Target, an archaeal GlcNAc-PI de-N-acetylase: MKILVIAAHPDDEVLGMGATIKKLSDKKHKIHLCVVSEGASAQYQDKKMIKVRKEACIKAGKILGISHFTFLEFPDAKLDTVPQLEINIELEKIISKIKPEVVYTTPFHDLMIDHKKVHVCTLVAARPIASSVKQILCYEIPGITKNPFEPNIYEKIDKELAFKIKAFLSYKSEVMKFPHPRSIESIENLSIQRGIESGLKKAEAFQLIRHILDK

Starting design, a 72-residue minibinder: MSEENREDVEEVLEDAKEDRSADPAIVMLAVKMALDKDDEYYEKAKEGFKYYYEIDGGDIEDVIEFIEEVLK

The predicted pose of the binder on its target:
Amino acid sequence: MKILVIAAHPDDEVLGMGATIKKLSDKKHKIHLCVVSEGASAQYQDKKMIKVRKEACIKAGKILGISHFTFLEFPDAKLDTVPQLEINIELEKIISKIKPEVVYTTPFHDLMIDHKKVHVCTLVAARPIASSVKQILCYEIPGITKNPFEPNIYEKIDKELAFKIKAFLSYKSEVMKFPHPRSIESIENLSIQRGIESGLKKAEAFQLIRHILDK
Amino acid sequence: MSEENREDVEEVLEDAKEDRSADPAIVMLAVKMALDKDDEYYEKAKEGFKYYYEIDGGDIEDVIEFIEEVLK
């Protein structure tokens, strides 16, 4: 099965669903990652940091078994200044080419405008009449969601959490000290909490946005 | 060590034995995560993870021997 993961920034895909990506890859699904923004700090237009984060993304993706990468390189933290149509067109091109059955995207209720924008653009690009997409989910981003994330899908990740953590360590500049939500301990704790909610030891959590049952 | 933790560590051991191409850092991290923080092997597992991560390599047989010691 072909699966498209859409991230607003490099690291969203690991923080949100890195263990699930590994699990899906082990089941021989084809995982395509699309990263919408260039991933440099809005405070710095540092071209070296863009390259560093892109290389980290590829390294992390190899650990998780991501097979294809697309980097759209829109401005980081300024996606609200980019016309929605421009992002829609690029996501439509990717969806037309890959023809994914399942799409995972950024959360809608989020402190970062970039996540909200990418979420909306994904729904437009994956609209039923225009695409092959039968299932859309969104993942959560630790410590950024404005309202409590309300998952309705839980993925068991007991074996895959170690891969998620190693993949995230590829993003050296993004790893923080406890109690920051992007610390290794915080990432472990969130997986345990989502496990508790679902009767599992460890889980990654999602919201199912749309599922078309056509068979 | 609790029976639940023992079962988790045993599963890590069996997975490593079945796939000798497994990444030593990942296996060591899985062991650390299966142990309570006050377990006598917790800090060794944590330090072992850091070691294998830093060298980006290592011998999975040494990790298997460590896990077998944890289970004694």
């Amino acid at each position: 099965m072909k699966i498209l993961v859409i991230a607003a920034h490099p690291d969203d895909e690991v923080l949100g669903m890195g263990a699930t990506i590994k699990k899906l890859s082990d089941k021989k699904h084809k995982i395509h990652l699309c990263v919408v923004s260039e991933g440099a700090s809005a405070q710095y237009q540092d071209k070296k940091m863009i390259k560093v984060r892109k290389e980290a993304c590829i390294k992390a993706g190899k650990i998780l078994g991501i097979s294809h990468f697309t980097f759209l390189e829109f401005p980081d933290a300024k996606l609200d200044t980019v016309p929605q149509l421009e992002i829609n067109i690029e996501l439509e091109k990717i969806i037309s080419k890959i023809k994914p059955e399942v799409v995972y995207t950024t959360p809608f209720h989020d402190l970062m405008i970039d996540h909200k924008k990418v979420h909306v653009c994904t729904l437009v690009a994956a609209r039923p009449i225009a695409s092959s997409v039968k299932q859309i989910l969104c993942y959560e981003i630790p410590g950024i969601t404005k309202n409590p994330f309300e998952p309705n899908i839980y993925e068991k990740i007991d074996k895959e959490l170690a891969f998620k953590i190693k993949a995230f360590l590829s993003y050296k500049s993004e790893v923080m000290k406890f109690p920051h939500p992007r610390s290794i301990e915080s990432i472990e704790n969130l997986s345990i909490q989502r496990g508790i909610e679902s009767g599992l030891k460890k889980a990654e959590a999602f919201q199912l946005i749309r599922h078309i049952l056509d068979k | 060590m609790s029976e639940e933790n023992r079962e988790d560590v045993e599963e890590v051991l069996e997975d490593a034995k079945e796939d000798r191409s497994a990444d030593p850092a990942i296996v060591m991290l899985a062991v650390k995560m299966a142990l309570d923080k006050d377990d006598e092997y917790y800090e060794k597992a944590k330090e072992g993870f850091k070691y294998y991560y830093e060298i980006d390599g290592g011998d999975i047989e040494d990790v298997i021997e460590f896990i077998e010691e944890v289970l004694k």

The site comprised the target's helical residues L161, A162, F163, I165, K166, L169, S170, E185 and E188, and its loop residues D158, K159, K201 and K202. In the starting binder, helix 2 laid I26, L29 and M33 against the largely nonpolar middle of this surface, helix 3 reached the target's L169, and charged side chains formed salt bridges around the edge.

All structures and outcomes here were computed rather than measured, so even plausible effects on binding are only predictions. Each mutant carried one edit and was compared with the baseline, the best design up to that point.

## M33L

M33L was predicted to help binding greatly. In helix 2 of the binder, M33 had rested against the target's L161, A162 and E188. Leucine kept those contacts, reached I165 as well, and made a backbone hydrogen bond to K202, although the binder's E4 lost its salt bridge to K201. The branched, less flexible side chain probably fitted this nonpolar patch more snugly. The mutant became the baseline.

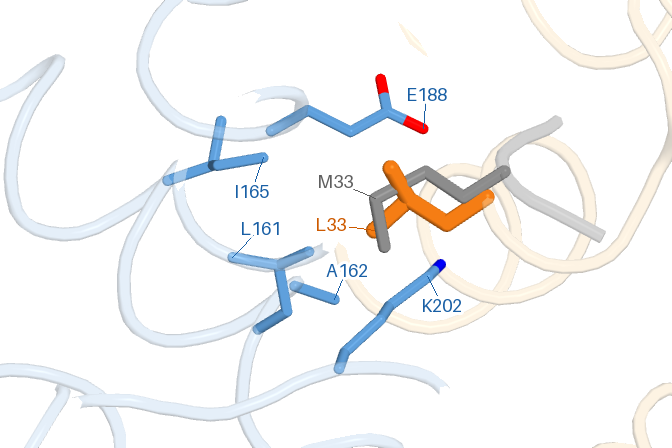
M33L, with the old side chain in gray, the new one in orange, and target residues L161, A162, I165, E188 and K202 in blue. In every panel, a dashed line is a polar contact in that particular model; the discussion ignores those that don't recur across predictions.

## E4S

The E4S substitution enhanced predicted affinity. E4, in helix 1, now merely lay against the target's K201, whereas serine made two kinds of hydrogen bond to that lysine, one involving the backbone. A short polar side chain apparently suited this spot better than a long acid without a salt bridge. The binder's K37 lost its pairing with the target's E185, but the edit was carried forward.

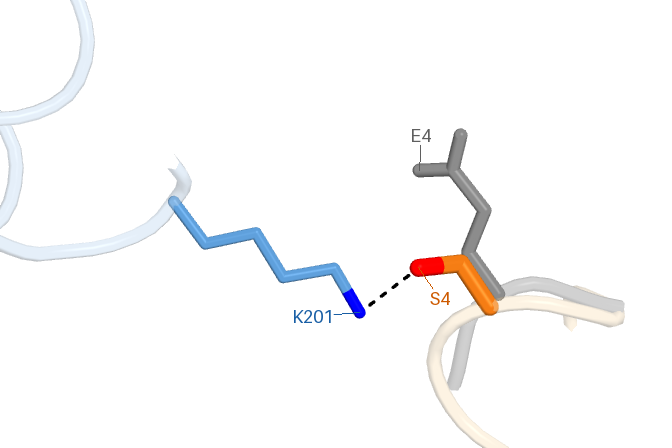
E4S beside the target's K201.

## I67V

I67V left the binder's modelled hold on the target about as it was. Neither isoleucine nor valine at this helix 4 position made steady contact with the target, so the removal of a methyl group probably went unfelt at the interface. The baseline was kept.

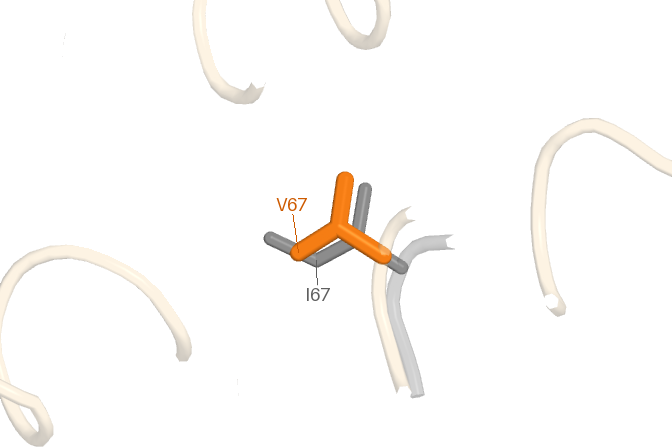
I67V, with no target residue near enough to be drawn.

## I26A

Against the baseline, I26A came out far worse in the prediction. I26, in helix 2, had nestled against the target's F163 and K166. With alanine, the binder could not be placed reliably on the target, so no new contacts could be read. The likely explanation is that isoleucine's nonpolar bulk anchored the helix and a lone methyl group could not. I26 stayed.

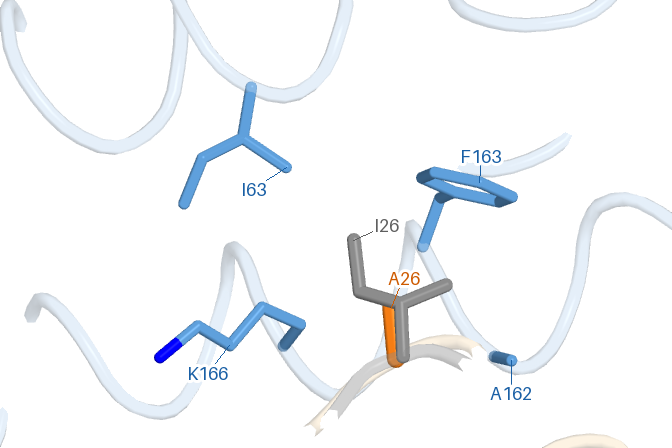
I26A among the target's I63, A162, F163 and K166.

## D19N

The predicted binding call for D19N was essentially no change. This binder loop position had no lasting contact with the target as either aspartate or asparagine, so its charge seemed to matter little. The edit was not kept.

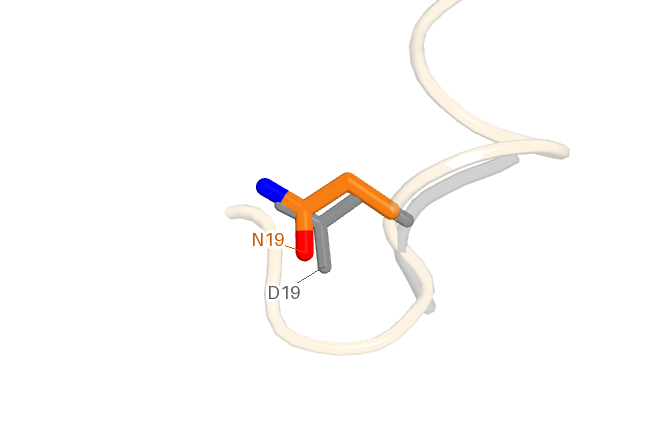
D19N, with no target residue within drawing range.

## A30Q

With A30Q, predicted affinity improved. A30, in helix 2, had only grazed the target's A162. Glutamine extended to the backbone of the target's K159 and hydrogen-bonded to it, and the salt bridge from the binder's K37 to E185 returned. A long, flexible amide seemed well suited to reaching a main-chain group that alanine could not engage. This mutant, carrying S4, Q30 and L33, became the baseline.

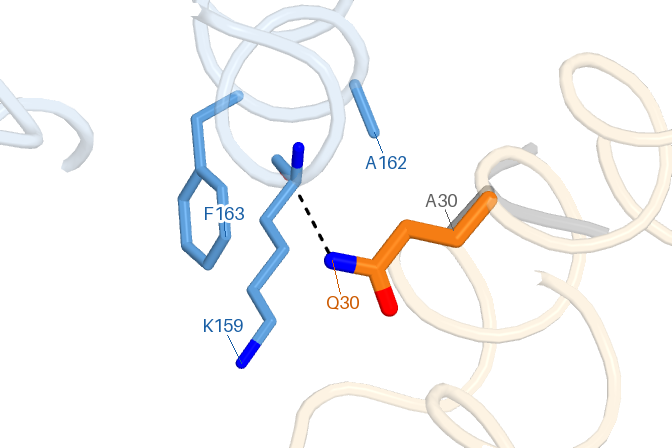
A30Q beside the target's K159, A162 and F163.

## K32R

K32R made no real difference to predicted binding. Lysine and arginine at this helix 2 position both formed a salt bridge with the target's E188, suggesting that either positive group would serve. The binder's D8 stopped resting against K201, and K37 lost its bridge to E185, with no evident net cost. K32 was retained.

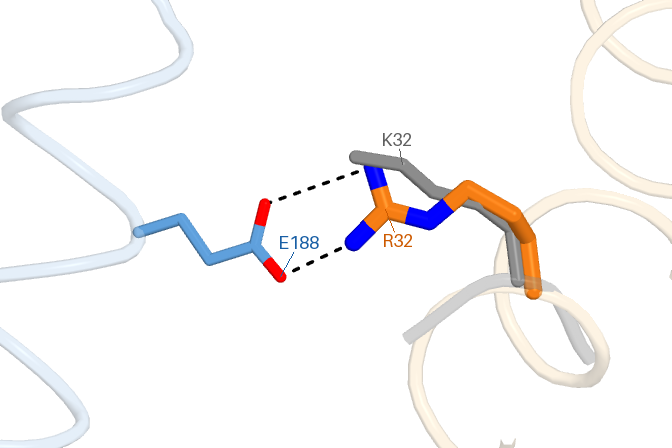
K32R next to the target's E188.

## D23H

The D23H substitution reduced predicted affinity. From a binder loop, D23 had formed a salt bridge with the target's K166. Histidine still lay against that lysine but could not offer it a negative charge, and contact alone was apparently a poor replacement for the ion pair. The edit was dropped.

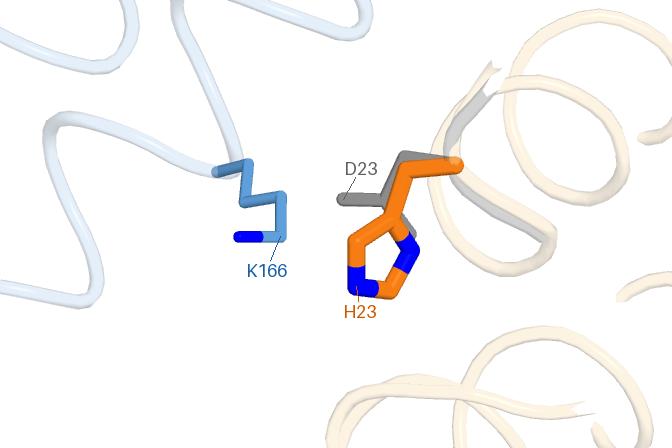
D23H next to the target's K166.

## L33V

L33V loosened the modelled hold on the target. Valine kept the contact with the target's L161 and the backbone hydrogen bond to K202, but no longer reached A162, I165 or E188. The binder's Q30 settled against A162, which did not make up the difference. Valine was probably too short to cover the patch, and L33 stayed.

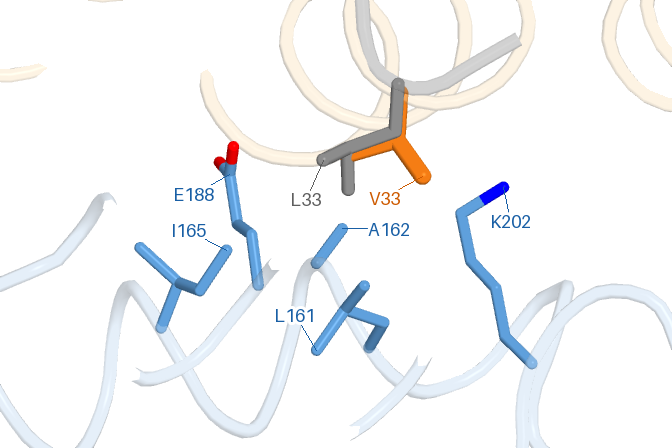
L33V with the target's L161, A162, I165, E188 and K202.

## E11N

E11N was computed to be roughly equivalent to the baseline. E11, in helix 1, had both leaned on the target's K159 and formed a salt bridge with it, while asparagine made no steady contact. The lost contacts did not explain the unchanged result, though the binder's D15 still paired with K159 and may have been enough. The baseline stood.

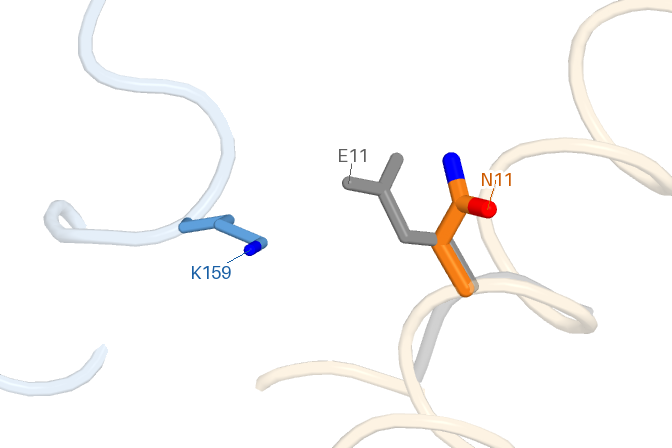
E11N near the target's K159.

## Q30H

The predicted call for Q30H was a large loss. Histidine preserved the hydrogen bond to the backbone of the target's K159 and added contact with A162, so the position itself looked well served. In helix 1, however, S4 lost its backbone hydrogen bond to K201, E11 stopped leaning on K159, and D8 moved away from the like-charged D158. The rigid ring may have shifted how the binder sat, but the contacts did not fully account for so large a drop. Q30 stayed.

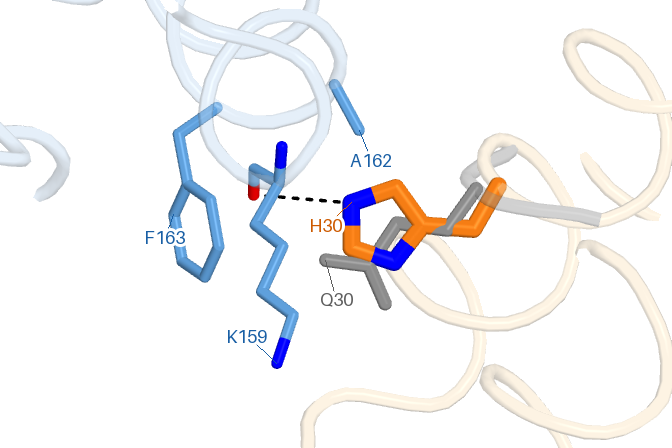
Q30H beside the target's K159, A162 and F163.

## Q30V

With Q30V, predicted affinity worsened sharply. Valine's side chain could not hydrogen-bond to the target's K159 backbone and only brushed A162. Helix 1 also rearranged its contacts: S4 and N5 gained interactions with K201, while D8 no longer rested on K201, E11 no longer rested on K159, and D15 lost its salt bridge to K159. The weakened engagement around K159 plausibly outweighed the additions. The edit was discarded.

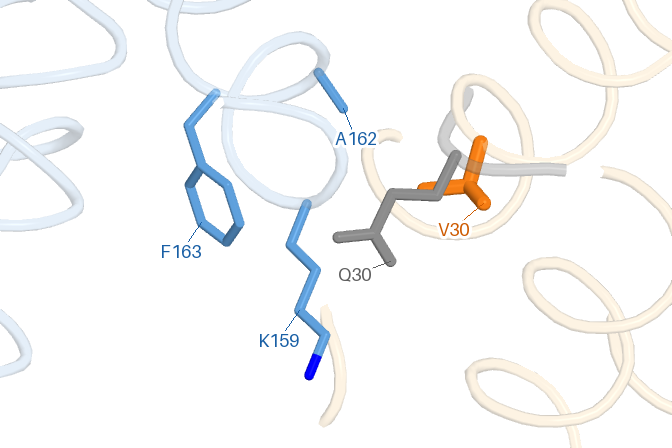
Q30V beside the target's K159, A162 and F163.

## Q30N

Q30N was predicted to hurt binding badly. Asparagine carries the same amide as glutamine on a chain one carbon shorter, and it only skimmed the target's D158, K159 and A162, without the hydrogen bond. The binder's D8 moved away from D158, but that brought no rescue. Taken with histidine and valine, this suggested that position 30 needed reach and flexibility as well as a hydrogen-bonding group. The baseline was unchanged.

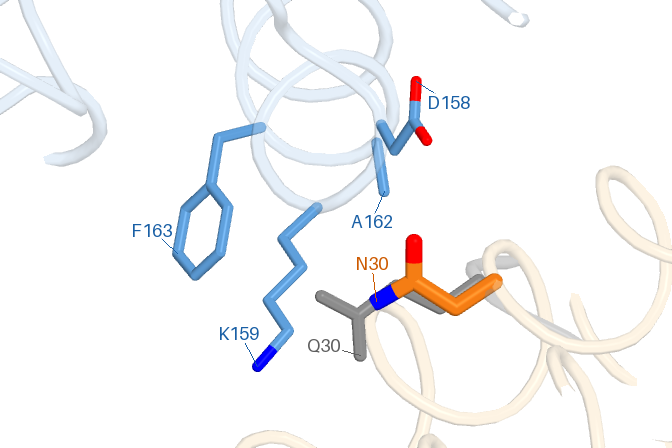
Q30N with the target's D158, K159, A162 and F163.

## L33S

The L33S substitution lowered predicted affinity. Serine retained the backbone hydrogen bond to the target's K202 but gave up all of leucine's contact with L161, A162, I165 and E188. As with valine, the hydrogen bond apparently could not compensate for leaving the nonpolar patch underfilled. The edit was not adopted.

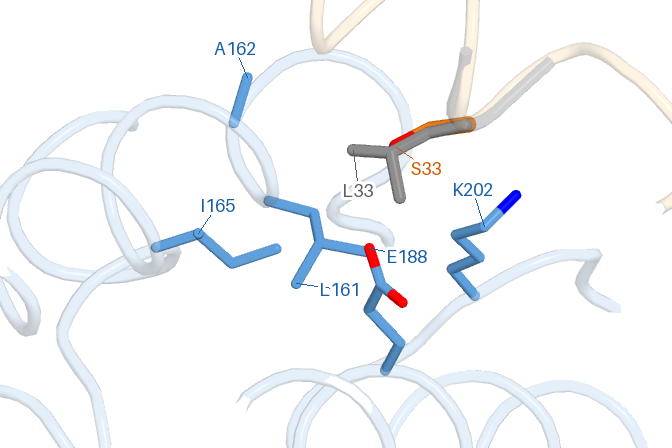
L33S with the target's L161, A162, I165, E188 and K202.

## D56Y

D56Y left the modelled grip on the target looser. D56, in a binder loop, had made only glancing contact with the target's K166, and tyrosine made similarly faint contact with K59. Such marginal contacts did not explain the result, though removing a negative charge near K166 may have contributed. D56 was kept.

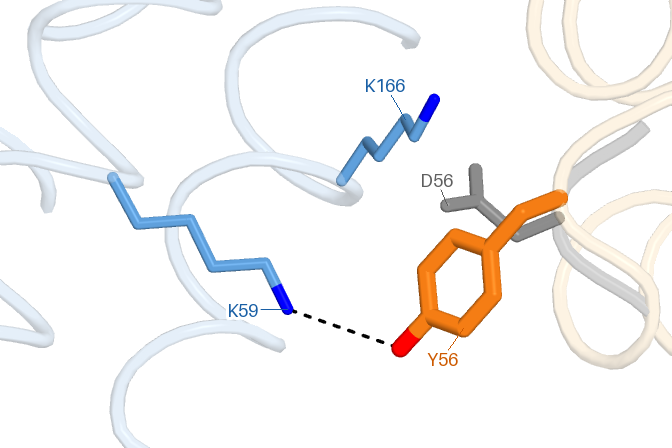
D56Y with the target's K59 and K166.

## L33W

L33W was computed to be far worse than the baseline. Tryptophan touched the target's L161, A162, I165 and E188, as leucine had, and added a hydrogen bond to E188, but the backbone hydrogen bond to K202 disappeared. The binder's S4 also lost its hydrogen bonds to K201, and D8 drew away from D158, while D23 and D56 gained interactions with K166. The bulky ring may have tilted the binder toward K166 and away from the K201–K202 loop. Leucine stayed.

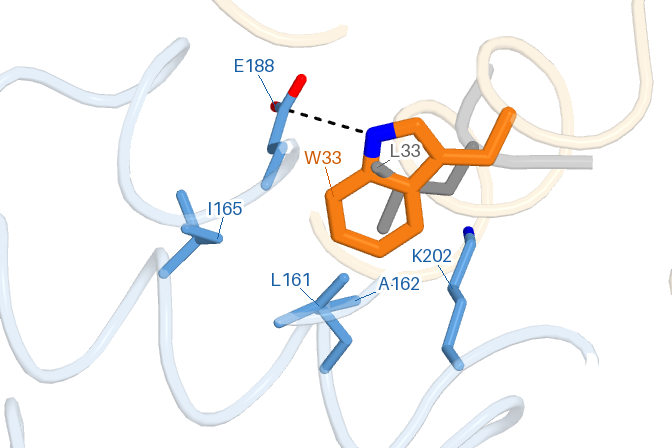
L33W with the target's L161, A162, I165, E188 and K202.

## L33Y

The predicted call for L33Y was a loss. Tyrosine lay against the target's L161, A162, E188 and K202, hydrogen-bonded to E188 and kept the backbone bond to K202, but it missed I165. Elsewhere, the binder's D23 gained contact with K166, while S4 lost its backbone hydrogen bond to K201, D8 stopped resting on K201, and I26 came off A162. This ring, too, seemed to gain local contacts at the expense of the wider fit. The edit was not carried forward.

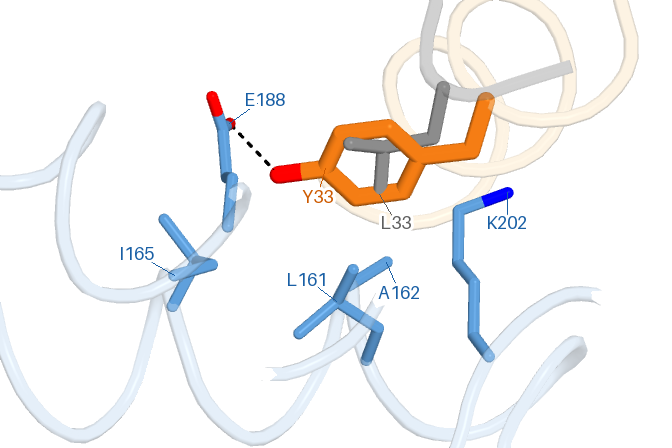
L33Y with the target's L161, A162, I165, E188 and K202.

## The resulting design

The best design overall combined E4S, A30Q and M33L. It was predicted to bind far better than the starting design, and its interface was modelled with confidence.

Final sequence: MSESNREDVEEVLEDAKEDRSADPAIVMLQVKLALDKDDEYYEKAKEGFKYYYEIDGGDIEDVIEFIEEVLK

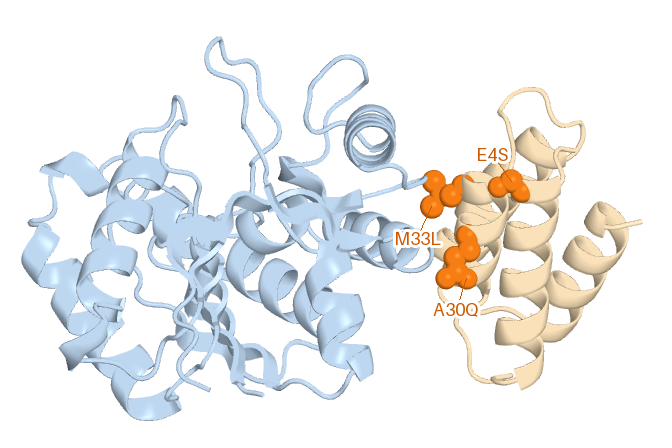
The final complex, with the target in pale blue, the binder in pale orange, and side chains that differ from the start as orange spheres.

## What the predictions favored

The predictions favored a binder whose helix 2 fitted the target's nonpolar patch closely. Position 26 needed bulk against F163 and K166, which isoleucine supplied and alanine did not. At position 33, leucine covered L161, A162 and I165 and outperformed methionine, the smaller valine and serine, and the larger tyrosine and tryptophan. The binder's L29, F49 and Y53 extended the contact over A162, I165 and L169, but were never varied.

Around that core, the models preferred glutamine at position 30 to reach the K159 backbone, serine at position 4 to hydrogen-bond with K201, and an acid at position 23 to pair with K166. Either lysine or arginine served at position 32, opposite E188. The edits at positions 11, 19 and 67 made little difference, so not every salt bridge carried equal weight.

The changes to avoid, by these predictions, were shrinking the side chains at 26 or 33, putting aromatic rings at 30 or 33, shortening the side chain at 30, and replacing the acids near K166, as in D23H and D56Y. A new local contact did not reliably help when the rest of the interface shifted with it.